Mutating a minibinder against a Chloroflexota OB-fold protein

The target, a Zn-ribbon domain-containing OB-fold protein from Chloroflexota (possibly one domain of it): MADEYPYLLPQPDALTQGYWDALKEHRLVLQRCRSCQTFQHPPDRTCRFCPDEDMTWEEVSGKGTLYTYVIVTQGILGPWRGHDPYNVIQVLPNEVDPASVSVHNNATYNVVYGNAVEVDNDDLEVGMAMEAVFDDVTDDVTILRWKPVS

The starting 89-residue minibinder: SDEERLRALMRFIGYEIVLIFAAQHGVPIGDKKSFNELFSQVMEAIKQNPDFGGLDPEEVRLIEDYIEENNLTIDEFASEMYKVYLEDR

Here is the predicted structure of the unmutated complex.
Amino acid sequence: MADEYPYLLPQPDALTQGYWDALKEHRLVLQRCRSCQTFQHPPDRTCRFCPDEDMTWEEVSGKGTLYTYVIVTQGILGPWRGHDPYNVIQVLPNEVDPASVSVHNNATYNVVYGNAVEVDNDDLEVGMAMEAVFDDVTDDVTILRWKPVS
Amino acid sequence: SDEERLRALMRFIGYEIVLIFAAQHGVPIGDKKSFNELFSQVMEAIKQNPDFGGLDPEEVRLIEDYIEENNLTIDEFASEMYKVYLEDR
């Protein structure tokens, strides 16, 4: 899968490097503002919740709840043809305040996007408990997936 | 019509690219620059590996004809796709 699609593999940059480095070590980290203590994802140079710029990386449990999901029933791009239907999910990490979730330009902030594995798409249910799965897709890249707890 | 089919195709490709990126990166695409960069990477991958492309010949023809007829760069076409993506949920 990953070897067939090298141009869509993550391209870490200075802003996201901490996240990707942690995934390679099978740890999930999120940004946290030192001033207001709010977790933040995706990473940004500044805090979205207060005027401060003092963001750190903090390891989280890798546990969360299924916030929402979609099922793509017809893959169009070559690598995804034959892998439909596939899911795309959003997980609210246990450490993240639900009130901090927001939507902008069809993007949901303070949830973690991914794919659900080890579960049938028909069994996905909003609110179900999820735990991180670290998918070592290449020697250099680990991608975050999620599976149901139990 | 070819225009209607092209717009539908642009919508589906844009939606799929965003979803795949979000799942693989753990984050959404929330701006035009990020979308355009990703689209360019996808188009380059399709160009360099015919098995990667997966679009049928008519779909490729619609896209190529549109780009040529309108004298678009890949970045300009990506910007149009992002606009279509934002209009559609």

The binder's first helix lies across target strand residues V70, V88 and Y113 and reaches the target loop G75 to L77. The binder loop that follows meets target H41, P42 and N105. Helix 2 and the loop after it face target Y5 to L8 and G78 to R81, while helix 4 touches target N105 and N106.

All structures here are predicted, and each mutation's effect is inferred from the modelled interface, with nothing measured. Each design is compared with the parent, meaning the best design so far. Mutations are always in the binder.

The first design combines L9I and I20K in helix 1. L9 has no steady contact, while I20 rests against target L77 and W80. Predicted recognition of the target is poorer than in the parent, and no reliable pose emerges. A charged lysine against that hydrophobic pair is the likelier cause, though L9I could contribute.

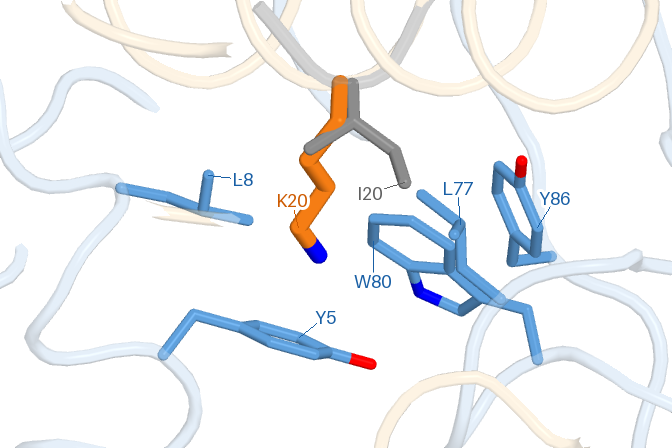
I20K near target L77 and W80, with the old side chain gray, the new one orange and target residues blue. Throughout, dashed lines are the polar contacts of just the one model drawn; the text counts only contacts that most of the models share.

A23L enlarges a helix 1 alanine that sits against target V88 and G114. After this mutation, the binder is predicted to bind more loosely. The model cannot place it with confidence. Alanine lets a helix approach a strand closely, and leucine probably does not fit the gap.

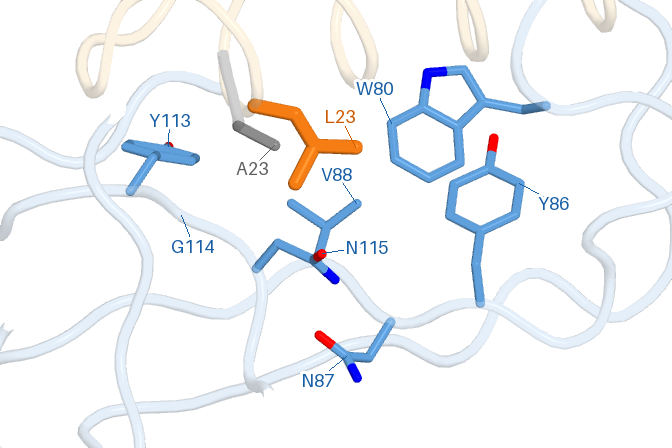
A23L near target V88, Y113 and G114.

Q41R changes a helix 2 residue that only grazes target Y7 and Q11. The prediction is no gain, no loss. Arginine hydrogen-bonds to the backbone of target L9 and lies against Q11. At an exposed edge, such a bond may simply replace one with water.

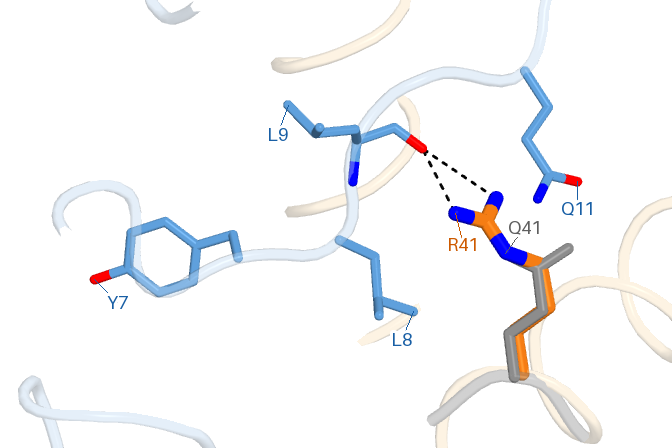
Q41R near target Y7, L9 and Q11.

P28Y replaces the loop proline nestled among target P42, A107 and Y113. In this variant, modelled recognition falls below the parent's, with no dependable pose. Proline offers both a compact ring and a restrained backbone, and tyrosine probably sacrifices that fit.

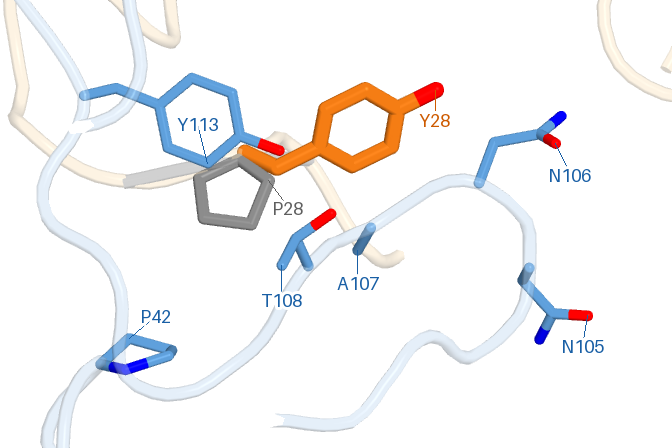
P28Y near target P42, A107 and Y113.

The next design pairs E16F with L86R. E16, in helix 1, lies along target G75 to L77 and hydrogen-bonds to Y86 and to the backbone of I76 and L77. L86, in helix 4, touches target N105. After both changes, the binder is expected to bind more loosely, and its placement is uncertain. Phenylalanine cannot make glutamate's hydrogen bonds, a plausible cause, although L86R is not tested separately.

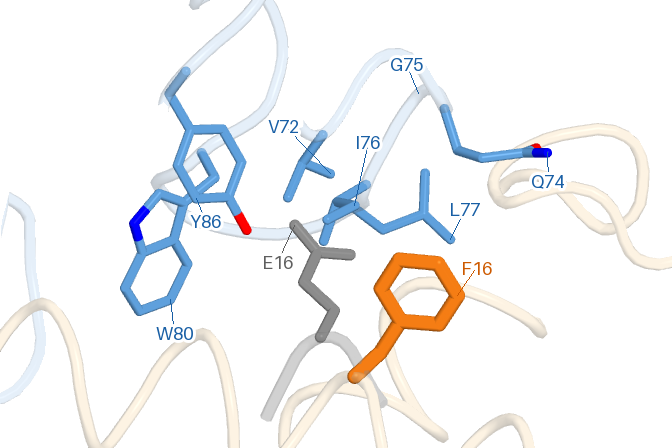
E16F near target G75, I76, L77 and Y86.

I13L and L19P both fall in helix 1, where I13 brushes target I76 and L19 covers target V70 and V88. This one is dropped, with far worse predicted binding and no trustworthy pose. Proline lacks the amide hydrogen a helix needs and also removes leucine's hydrophobic reach, so I suspect it more than the conservative I13L.

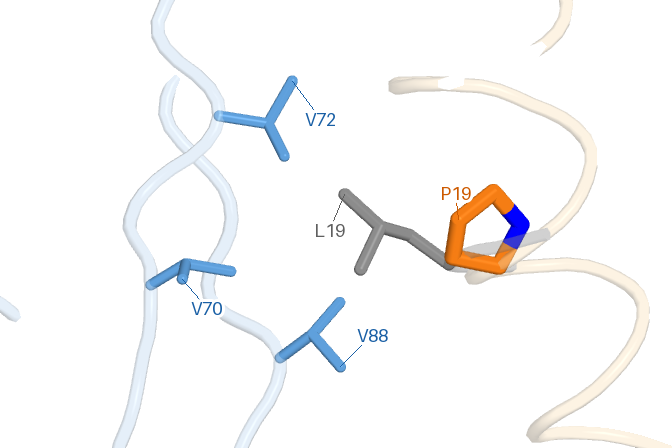
L19P near target V70, V72 and V88, with the variant laid onto the parent's pose.

Y85W swaps the helix 4 aromatic that leans on target N106. Predicted recognition is about equal to the parent's. Tryptophan keeps the same contact, and a small polar partner probably offers little extra surface for a larger ring.

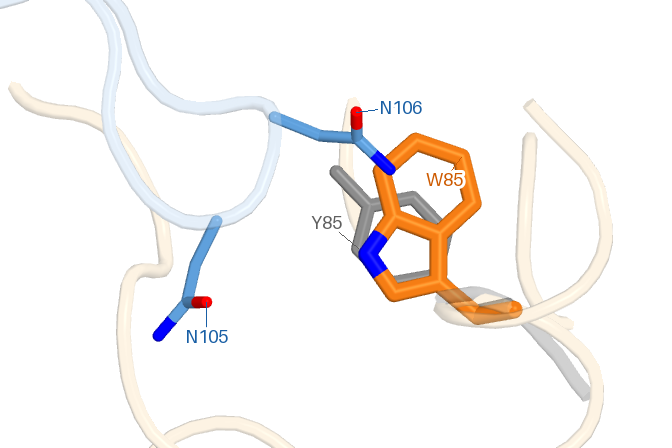
Y85W near target N105 and N106.

V27L comes with E59L. V27 is a loop residue against target H41 and P42, and E59 in helix 3 has no consistent partner. After these mutations, the binder is predicted to bind much as before. L27 keeps target P42 but leaves H41, and L59 finds no steady contact. Position 27 seems to tolerate either aliphatic residue.

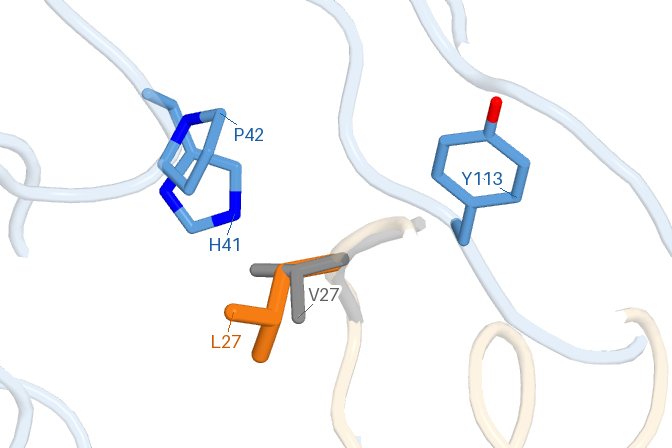
V27L near target H41, P42 and Y113.

F52S removes a loop aromatic that packs against target Y5 and P79, at a position whose backbone hydrogen-bonds to that of target G78. The computed result is neither gain nor loss. Serine merely skims target G78, so the ring and the backbone bond both seem dispensable in this parent.

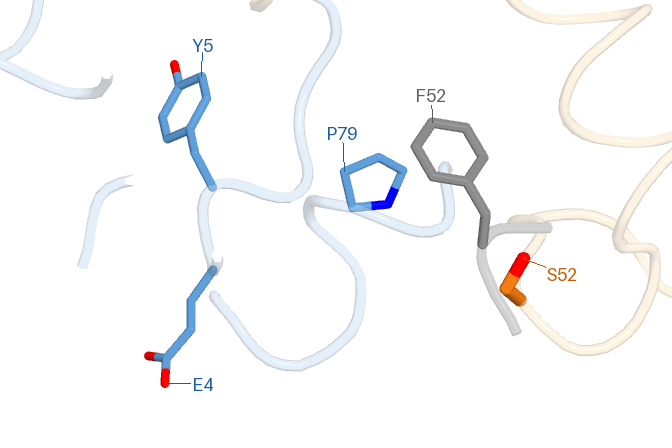
F52S near target Y5 and P79.

R61E reverses a charge in helix 3, where the arginine has no steady target contact. Modelled recognition matches the parent's. Glutamate finds no partner either, as expected away from the interface.

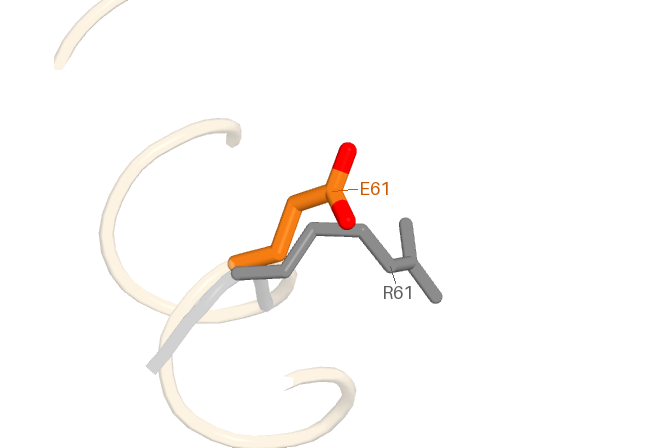
R61E, with no target residue close enough to draw.

F52Y adds a hydroxyl to the ring beside target Y5 and P79. After this change, predicted binding stays about the same. Tyrosine settles against target Y7, L8 and P79 and loses the backbone bond to G78. Together with F52S, this suggests an accommodating position.

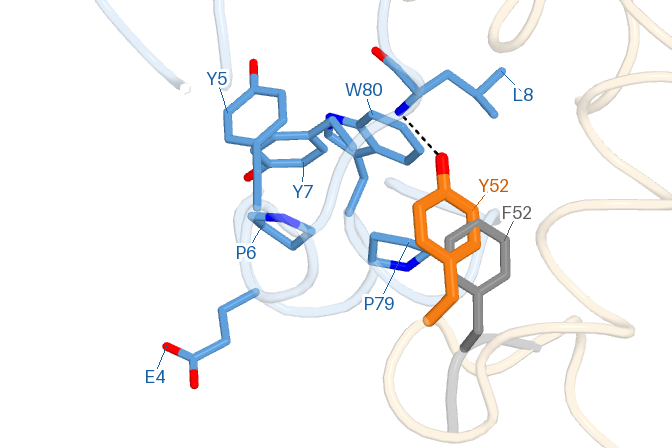
F52Y near target Y5, Y7, L8 and P79.

Next, P28V is paired with Y82S. P28 sits among target P42, A107 and Y113, while Y82 in helix 4 makes only glancing contact with target N105. The variant is dropped, as it is predicted to bind far worse and has no clear pose. Valine is close to proline in size, so along with P28Y this hints that the ring's shape or rigidity matters. Losing Y82 could also disturb the binder's own packing.

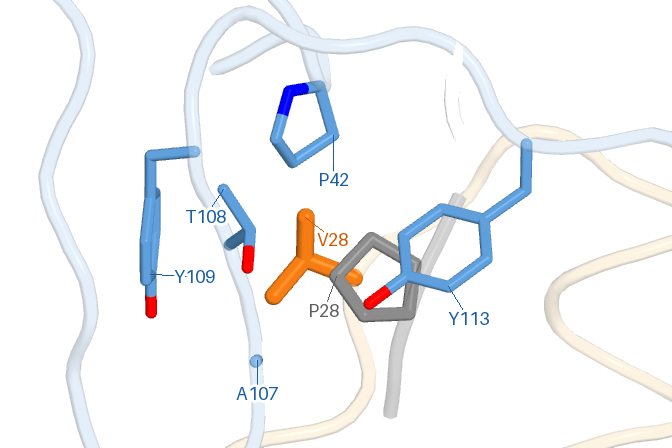
P28V near target P42, A107 and Y113.

L38F changes the helix 2 leucine that meets target L8. Predicted recognition is greatly improved over the parent, and this design becomes the new parent. F38 still touches just target L8, so the contacts alone do not explain the size of the gain. A broad, rigid ring may cover that leucine more fully or brace the binder's helices.

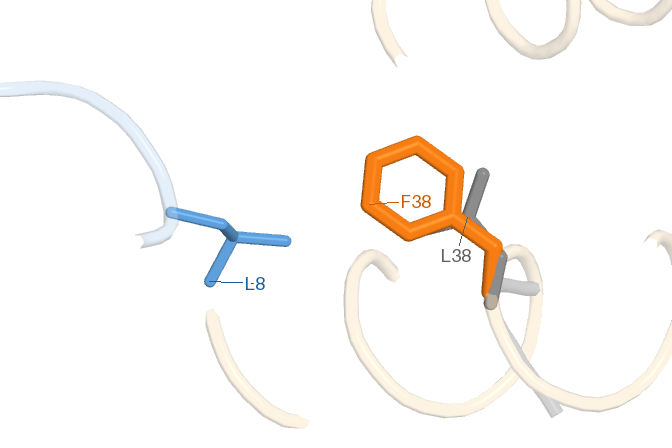
L38F beside target L8.

A45R lengthens a helix 2 alanine that, in this parent, also rests on target L8. After the mutation, the binder is expected to bind more loosely. Arginine keeps L8 and adds a hydrogen bond to the backbone of target Y7, so the contacts show no obvious fault. Confining a long, charged side chain there may cost more than the bond returns.

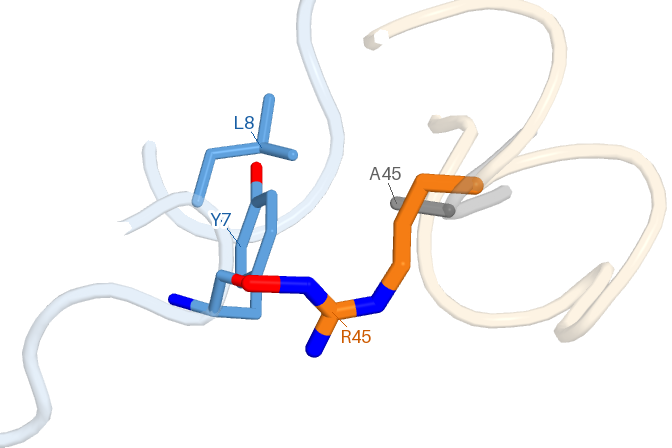
A45R near target Y7 and L8.

F12D and G53S arrive together. In the parent, F12 in helix 1 only brushes target I76, and loop residue G53 does the same to target G78. This one is a keeper, with better predicted binding, and both mutations join L38F in the parent. D12 packs against target I76, and S53 lightly touches target I76 to G78. Binder A45 picks up target Y7, while a salt bridge between binder E59 and target R81 disappears. Serine may steady the loop, or aspartate may suit a partly exposed spot, but neither can be credited alone.

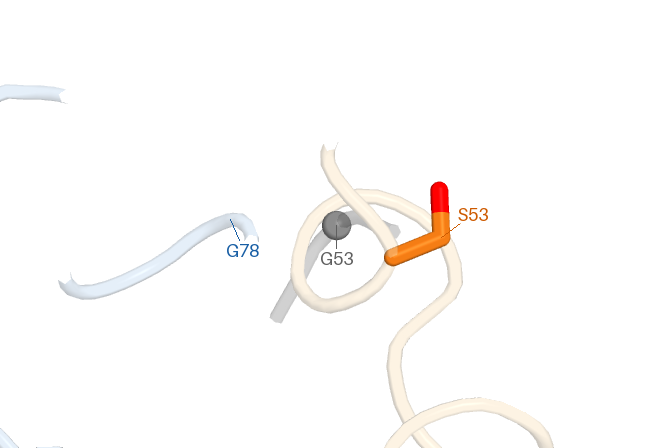
G53S beside target G78, with the parent laid onto the variant's pose.

G26I is combined with Q48L. The backbone of loop residue G26 hydrogen-bonds to target H41 and to the backbone of Y113, and Q48 in helix 2 lies against target Y7. Predicted recognition is far poorer than in the parent, with no convincing pose. Glycine just after a helix often takes backbone angles that isoleucine cannot easily reach, which could break those bonds. A share for Q48L cannot be excluded.

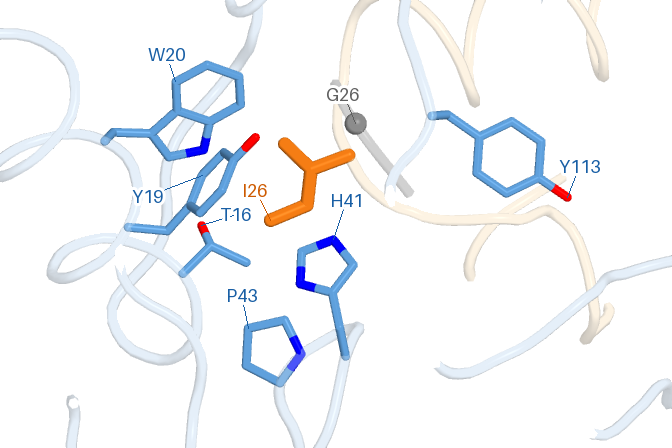
G26I near target W20, H41 and Y113.

Another design pairs F52H with Y85A. Here F52 touches target Y5, L8 and P79 and keeps its backbone bond to G78, while Y85 just grazes target N106. After these mutations, the binder is predicted to bind far more loosely. H52 holds on to target G78 but loses the other partners. Binder G30 and L86 let go of target N105, and binder A45 leaves target Y7. Since serine was tolerated at 52, Y85A may be unsettling the helix 4 side, though F52 could also matter more in this newer parent.

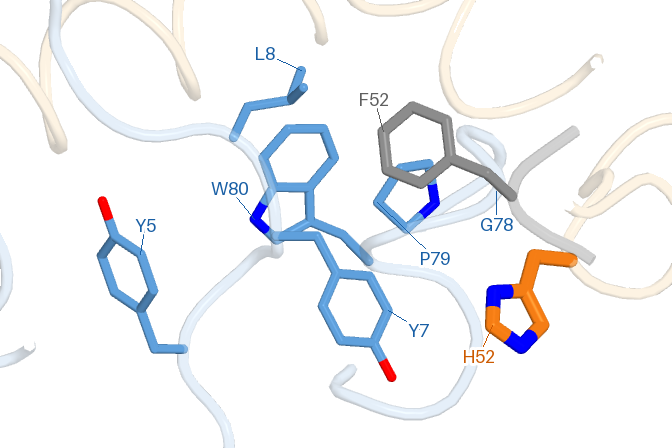
F52H near target Y5, L8, G78 and P79.

E16D and H25F both alter helix 1. E16 hydrogen-bonds to target Y86 and the backbone of I76 and L77, and H25 sits against target P10 and W20. This variant is dropped, with far worse predicted binding. D16 keeps the backbone bonds but loses target Y86, while F25 keeps its partners and adds target L9. Aspartate may be too short to bridge loop and tyrosine, which would fit the E16F design, but the bulkier, nonpolar F25 could be responsible too.

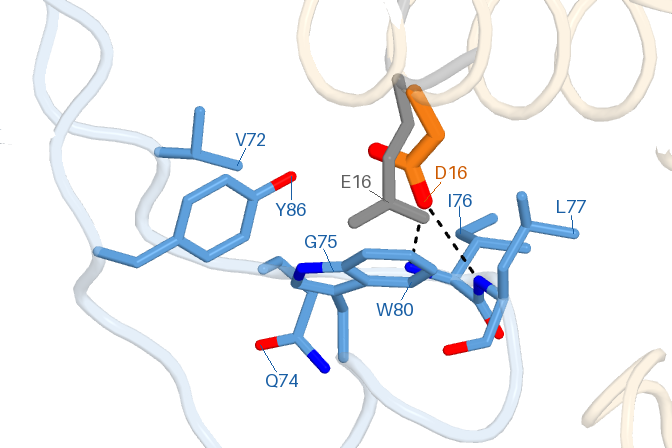
E16D near target I76, L77 and Y86.

The best design overall carries F12D, L38F and G53S. It is predicted to bind far better than the starting design, with a confidently modelled interface.

Its sequence is: SDEERLRALMRDIGYEIVLIFAAQHGVPIGDKKSFNEFFSQVMEAIKQNPDFSGLDPEEVRLIEDYIEENNLTIDEFASEMYKVYLEDR

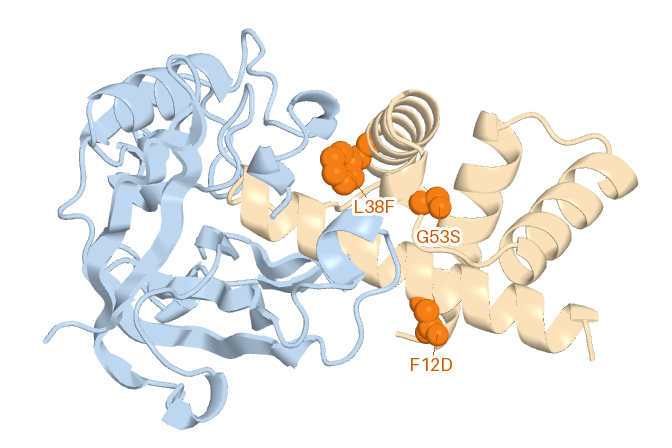
The final complex, with the target pale blue, the binder pale orange and the side chains that differ from the start as orange spheres.

For this target, the predictions favor a closely fitting first helix followed by a well-defined loop. Single mutations support a small residue at binder position 23, against target V88 and G114, and proline at 28, among target P42, A107 and Y113. Paired mutations point less firmly to glutamate at 16 for the target's I76 and L77 backbone and Y86, hydrophobic residues at 19 and 20 for target V70, V88 and W80, and glycine at 26 for target H41 and Y113.

Around target L8, they favor phenylalanine at binder position 38, the clearest single gain, and alanine over arginine at 45. Aspartate at 12 and serine at 53 are favored as a pair. Binder positions 27, 41, 59 and 61 tolerate the changes tried, as does 52 in the starting design, while 85 may need to stay aromatic.

The predictions argue against bulk where the helix meets the target's strands, proline within that helix, charge against target L77 and W80, and replacing the loop's glycine 26 or proline 28. An extra hydrogen bond is no guarantee either, since neither arginine that adds one improves predicted binding.